# Side-chain swaps in an antibody Fv against a MazG domain protein

The target was the NTP pyrophosphohydrolase MazG putative catalytic core domain-containing protein from Cyanophyceae.

Target sequence: MIPASVKPSSWLEKGIQIEKVNSLNLFKLTDELQDRMQELVDKKLSDSLTPKEASELEAIGDLIFIVTYINGQIVSAAQQSQDTETWEQKLDKN

Starting Fv, with heavy and light chains each numbered sequentially: VH: QVQLVQSGAEVKKPGASVKVSCKASGYTFTTYIMHWVRQAPGQGLEWMGYISTSAGDTKYAQNFQDRVTMTRDTSISTAYMELSRLRSDDTAVYYCARTPNYDDGGLPIDYWGQGTTVTVSS VL: DIVMSQSPSSLSASVGDRVTITCKSSQSLYYEKRGINLLAWYQQKPGKSPKLLIYWANMLESGVPDRFSGSGSGTDFTLTISSLQPEDFATYYCQQYLSSITFGQGTKLEIK

All structures and binding effects reported here were predicted by computation, and none was measured.

## 1. Light R34G

Light R34, in CDR-L1, formed a salt bridge with target D62, hydrogen-bonded to the backbone of target G61 and lay against target F65. With light R34G, the binder ended up with worse predicted binding than the starting design, which remained the incumbent. The candidate could not be placed reliably on the target, probably because glycine has no side chain to make these contacts.

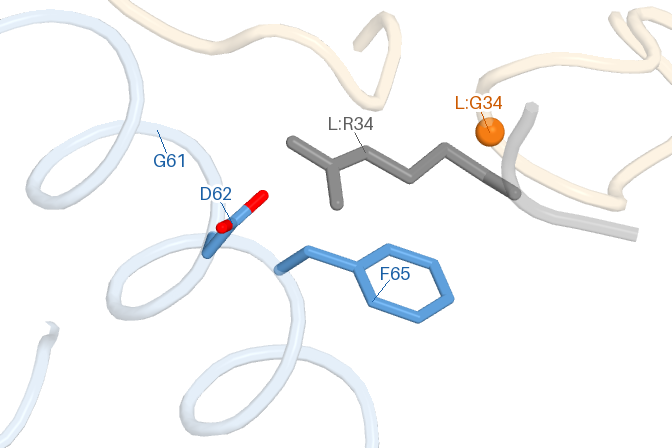
Light R34G overlaid on the incumbent's pose, with the old residue in gray, the new one in orange and target G61, D62 and F65 in blue. Here and below, any dashes link polar atoms that lie close in one sampled model; the description keeps to bonds found in a majority of the models.

## 2. Heavy T31W

Heavy T31, in CDR-H1, touched target Q38 and hydrogen-bonded to it through its own backbone. The T31W candidate was compared with the incumbent, and its predicted binding was judged far better. It became the new incumbent.

Heavy W31 rested on target D31 and Q34 and hydrogen-bonded to target D35. At target Q38, heavy N101 gained packing while heavy S54 lost a hydrogen bond. The broad indole ring likely covered helix surface beyond threonine's reach while supplying a donor for the aspartate.

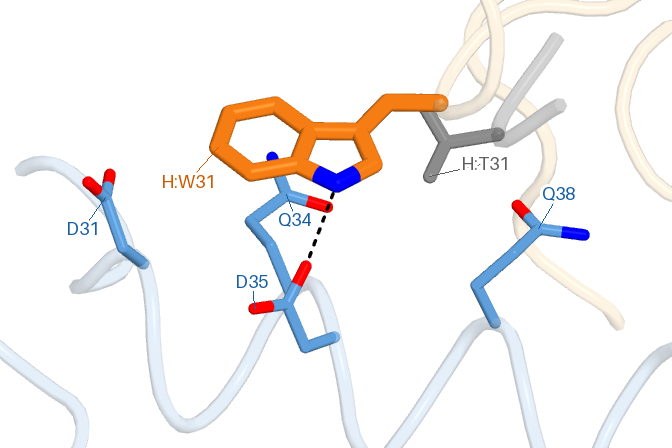
Heavy T31W with target D31, Q34, D35 and Q38.

## 3. Heavy N101I

Heavy N101, in CDR-H3, packed against target Q38 and hydrogen-bonded to it. For the N101I candidate, the computed strength of binding grew, and the swap was carried forward.

Isoleucine gave up the hydrogen bond but contacted both target Q38 and V41. Target Q38 also gained hydrogen bonds from heavy T30 and S54 and packing from heavy W31. Heavy Y102 lost contact with target L29, as did heavy D103 with target K44 and L57. A nonpolar side chain plausibly suited the valine, with other binder residues satisfying the glutamine.

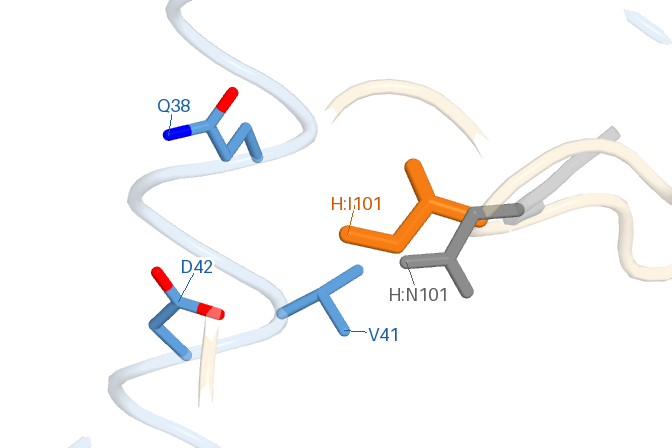
Heavy N101I with target Q38, V41 and D42.

## 4. Light R34Y

Light R34 still held the backbone of target G61, paired with target D62 and packed against that residue and F65. With R34Y present, the binder's grip was predicted to hold about level, and the incumbent was retained.

Tyrosine kept the packing and hydrogen-bonded to the backbones of target G61 and D62, as well as to the D62 side chain. A long side chain with a polar tip could apparently compensate for the missing salt bridge.

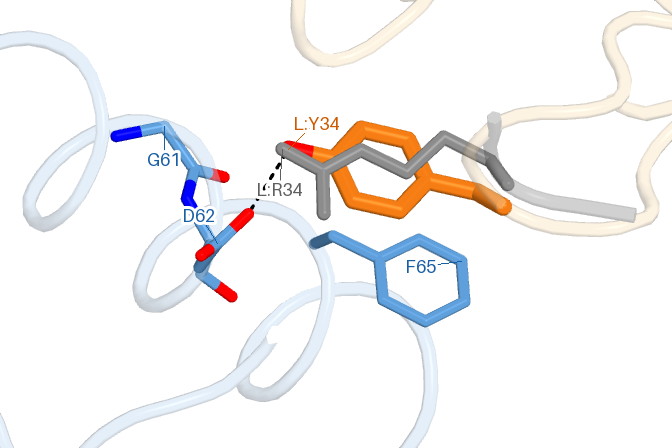
Light R34Y with target G61, D62 and F65.

## 5. Heavy S52Y

Heavy S52, in CDR-H2, only grazed target L45. With S52Y, the binder ended up binding better in the prediction, and this candidate became the incumbent. The tyrosine lay against target V41 and L45, a helical turn apart. Its ring probably covered a hydrophobic patch that serine had left largely open.

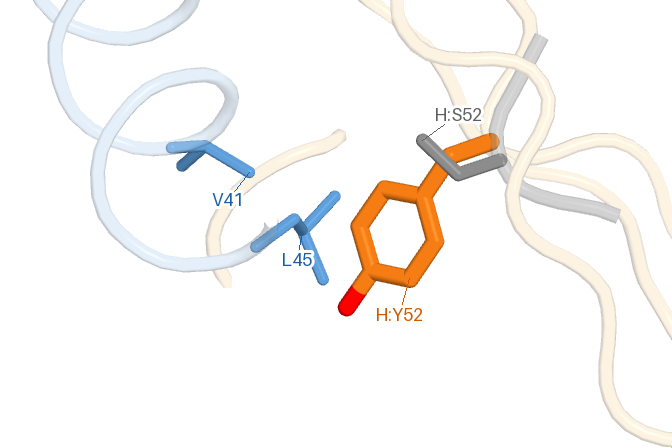
Heavy S52Y with target V41 and L45.

## 6. Heavy Y52R

This swap replaced the ring on target V41 and L45 with arginine. Set against the incumbent, the Y52R candidate's modelled binding was judged worse, so tyrosine stayed.

Arginine reached the same residues, but heavy S54 lost its hydrogen bond to target Q38 and heavy L107 lost contact with target T68. A flexible, charged side chain may have been a poorer cover for this nonpolar patch.

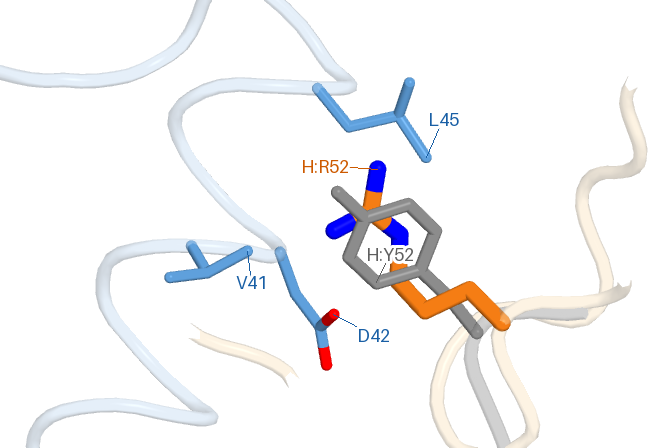
Heavy Y52R with target V41, D42 and L45.

## 7. Heavy A55S

Heavy A55, in CDR-H2, made only glancing contact with target D42 and L45. For the A55S candidate, the predicted strength of binding persisted, and alanine was kept. Serine was just as peripheral, which suggested that its hydroxyl found no useful partner.

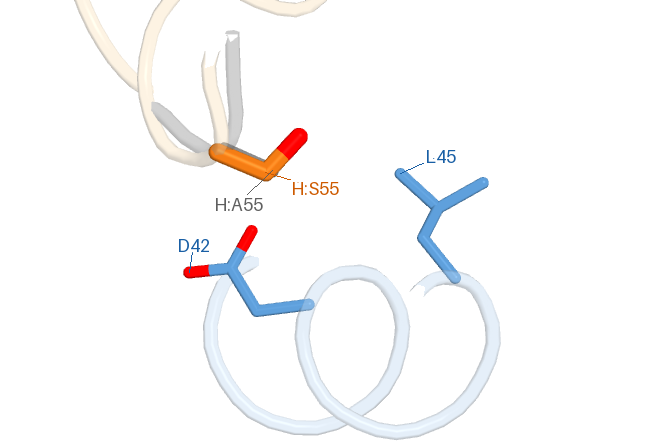
Heavy A55S with target D42 and L45.

## 8. Heavy W31Y

Heavy W31 covered target D31, Q34, D35 and Q38 and hydrogen-bonded to D35. With W31Y in place, the binder's hold was expected to stay about the same, and tryptophan was retained.

Tyrosine preserved these contacts except the one with target Q38. Either aromatic side chain seemed able to combine a flat packing surface with a donor for target D35.

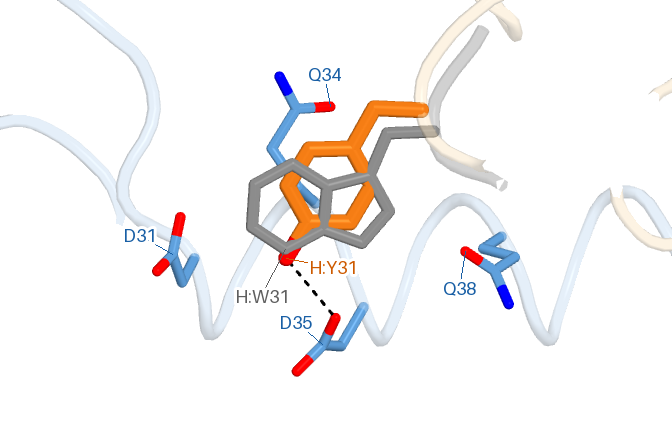
Heavy W31Y with target D31, Q34, D35 and Q38.

## 9. Heavy A55H

Histidine replaced heavy A55 at the fringe of target D42 and L45. With A55H, the binder ended up with far worse computed binding, and the incumbent stood. No dependable bound arrangement emerged, so contacts could not explain the loss. One possibility is that a rigid ring did not fit so close to the helix.

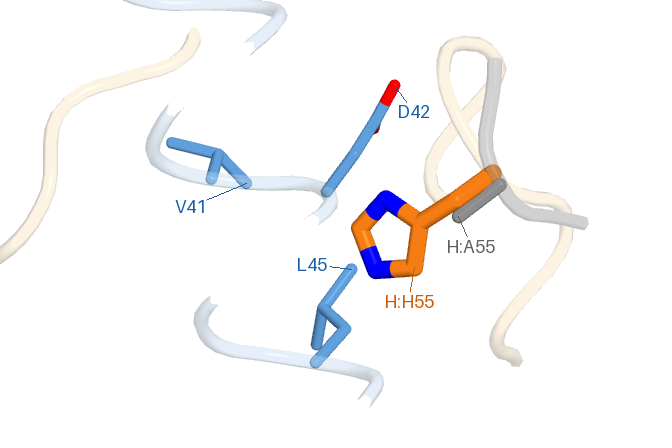
Heavy A55H overlaid on the incumbent's pose, with target V41, D42 and L45.

## 10. Heavy A55R

The same alanine, lightly brushing target D42 and L45, was swapped for arginine. The A55R candidate's predicted binding was judged equivalent to the incumbent's, and the swap was not adopted.

Arginine packed along target D42, L45 and S46 without evident benefit. Size alone therefore did not account for the histidine result, and a flexible chain may have bent into space that a ring could not use.

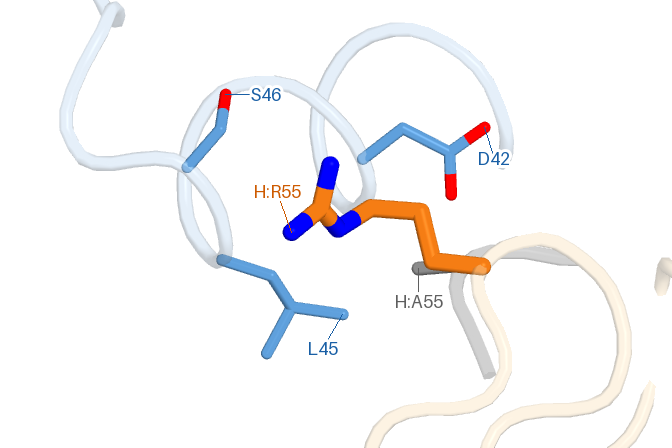
Heavy A55R with target D42, L45 and S46.

## 11. Light R34S

Serine replaced light R34, which engaged target G61, D62 and F65. For the R34S candidate, the modelled strength of binding shrank sharply, and arginine stayed.

The candidate's position on the target was uncertain. Together with the glycine and tyrosine results, this suggested that the site needed reach and packing surface, which a hydroxyl on a short side chain could not provide.

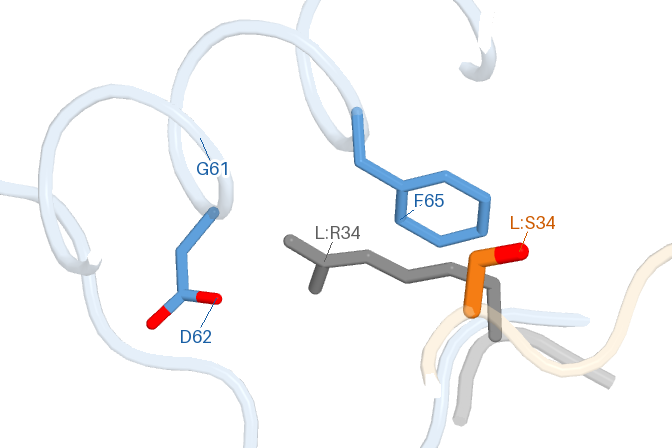
Light R34S overlaid on the incumbent's pose, with target G61, D62 and F65.

## 12. Heavy S54L

Heavy S54, in CDR-H2, sat against target Q38 and hydrogen-bonded to both it and target D42. With S54L present, the binder's hold was predicted to loosen greatly, and serine was kept.

No well-defined complex was obtained. Leucine has no hydroxyl for those bonds, and its bulk probably crowded a close polar site.

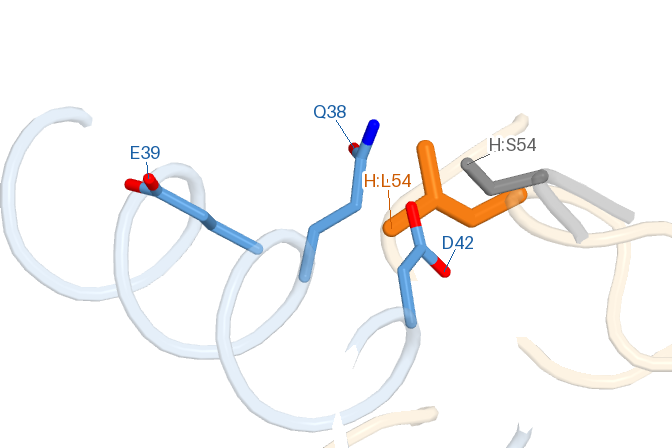
Heavy S54L overlaid on the incumbent's pose, with target Q38, E39 and D42.

## 13. Heavy Y102L

Heavy Y102, in CDR-H3, lay across target V41, L57 and G61. With Y102L, the binder ended up binding far worse in the model, leaving the incumbent unchanged.

The candidate had no reliable placement from which to read contacts. Although leucine is hydrophobic, it may have lacked the length and flat shape needed to span these residues and lie close over the glycine.

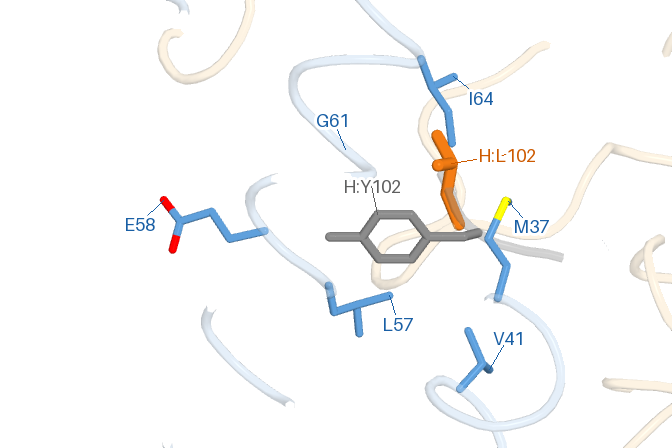
Heavy Y102L overlaid on the incumbent's pose, with target residues including V41, L57 and G61.

## 14. Heavy W31Q

Glutamine replaced the indole that covered target D31, Q34, D35 and Q38. The W31Q candidate was weighed against the incumbent, and its computed binding was judged far worse. Tryptophan stayed.

The bound geometry was left unresolved. Glutamine can donate hydrogen bonds, so its result, alongside those for threonine and tyrosine, pointed to aromatic surface as the likely requirement.

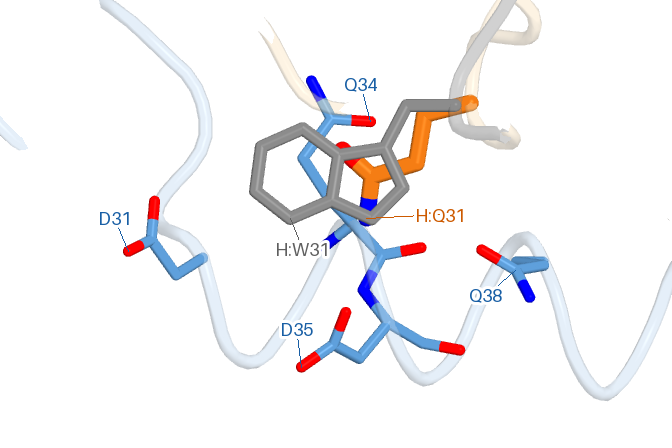
Heavy W31Q overlaid on the incumbent's pose, with target D31, Q34, D35 and Q38.

## 15. Heavy I101L

Heavy I101 contacted target Q38 and V41. For the I101L candidate, the expected strength of binding persisted, and isoleucine was retained. Leucine kept those contacts and also reached target M37. Nonpolar character at this size appeared to matter more than where the side chain branched.

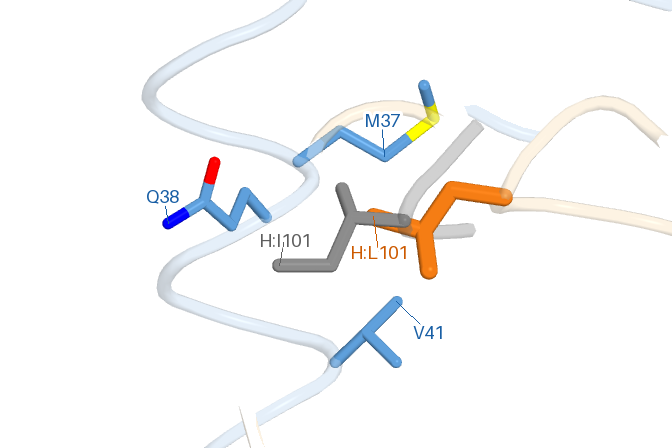
Heavy I101L with target M37, Q38 and V41.

## 16. Light M59V

Light M59, in CDR-L2, rested on target G72. With M59V in place, the binder's hold was predicted to loosen greatly, and methionine was kept.

Valine made no consistent target contact, the binder shifted, and heavy Y102 lost its packing against target G61. The short, branched side chain probably could not reach the shallow surface left by target G72.

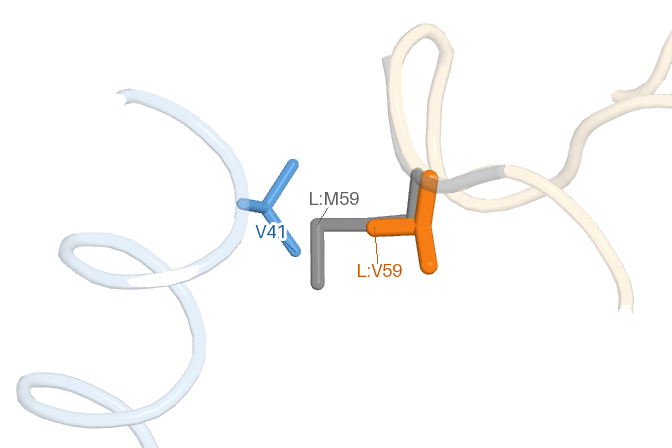
Light M59V with the incumbent overlaid on the candidate's pose and target V41 drawn.

## Final design and target preferences

The best design carried heavy T31W, N101I and S52Y, and was predicted to bind far better than the starting Fv, with a confidently modelled interface.

Final sequence: VH: QVQLVQSGAEVKKPGASVKVSCKASGYTFTWYIMHWVRQAPGQGLEWMGYIYTSAGDTKYAQNFQDRVTMTRDTSISTAYMELSRLRSDDTAVYYCARTPIYDDGGLPIDYWGQGTTVTVSS VL: DIVMSQSPSSLSASVGDRVTITCKSSQSLYYEKRGINLLAWYQQKPGKSPKLLIYWANMLESGVPDRFSGSGSGTDFTLTISSLQPEDFATYYCQQYLSSITFGQGTKLEIK

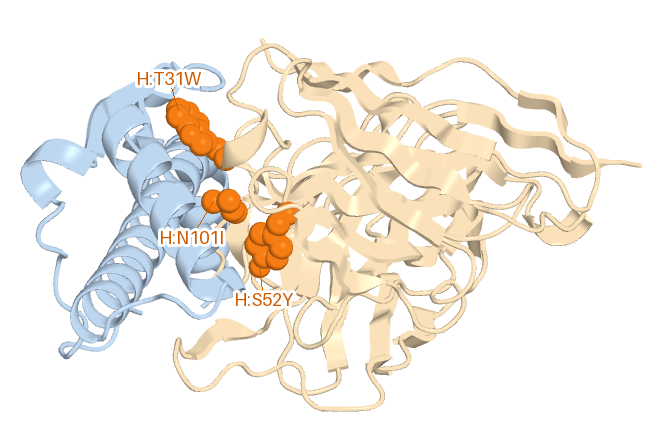
The final complex, with the target in pale blue, the binder in pale orange and side chains that differ from the start as orange spheres.

On the heavy chain, the predictions favored an aromatic hydrogen-bond donor, W or Y, at position 31 against target D31, Q34 and D35. Around target V41, they favored tyrosine at 52, isoleucine or leucine at 101, and tyrosine at 102. Heavy 54 was better as a small polar serine bonding to target Q38 and D42, while heavy 55 accepted A, S or R about equally.

On the light chain, they favored a long side chain with a polar tip, R or Y, at position 34 against target G61, D62 and F65, and methionine at 59 over target G72. Light I36, Y55 and W56 together covered target F65, T68 and Y69, but were not varied.

The predictions disfavored small residues at light 34, valine at light 59, threonine or glutamine at heavy 31, serine or arginine at heavy 52, histidine at heavy 55, and leucine at heavy 54 or 102.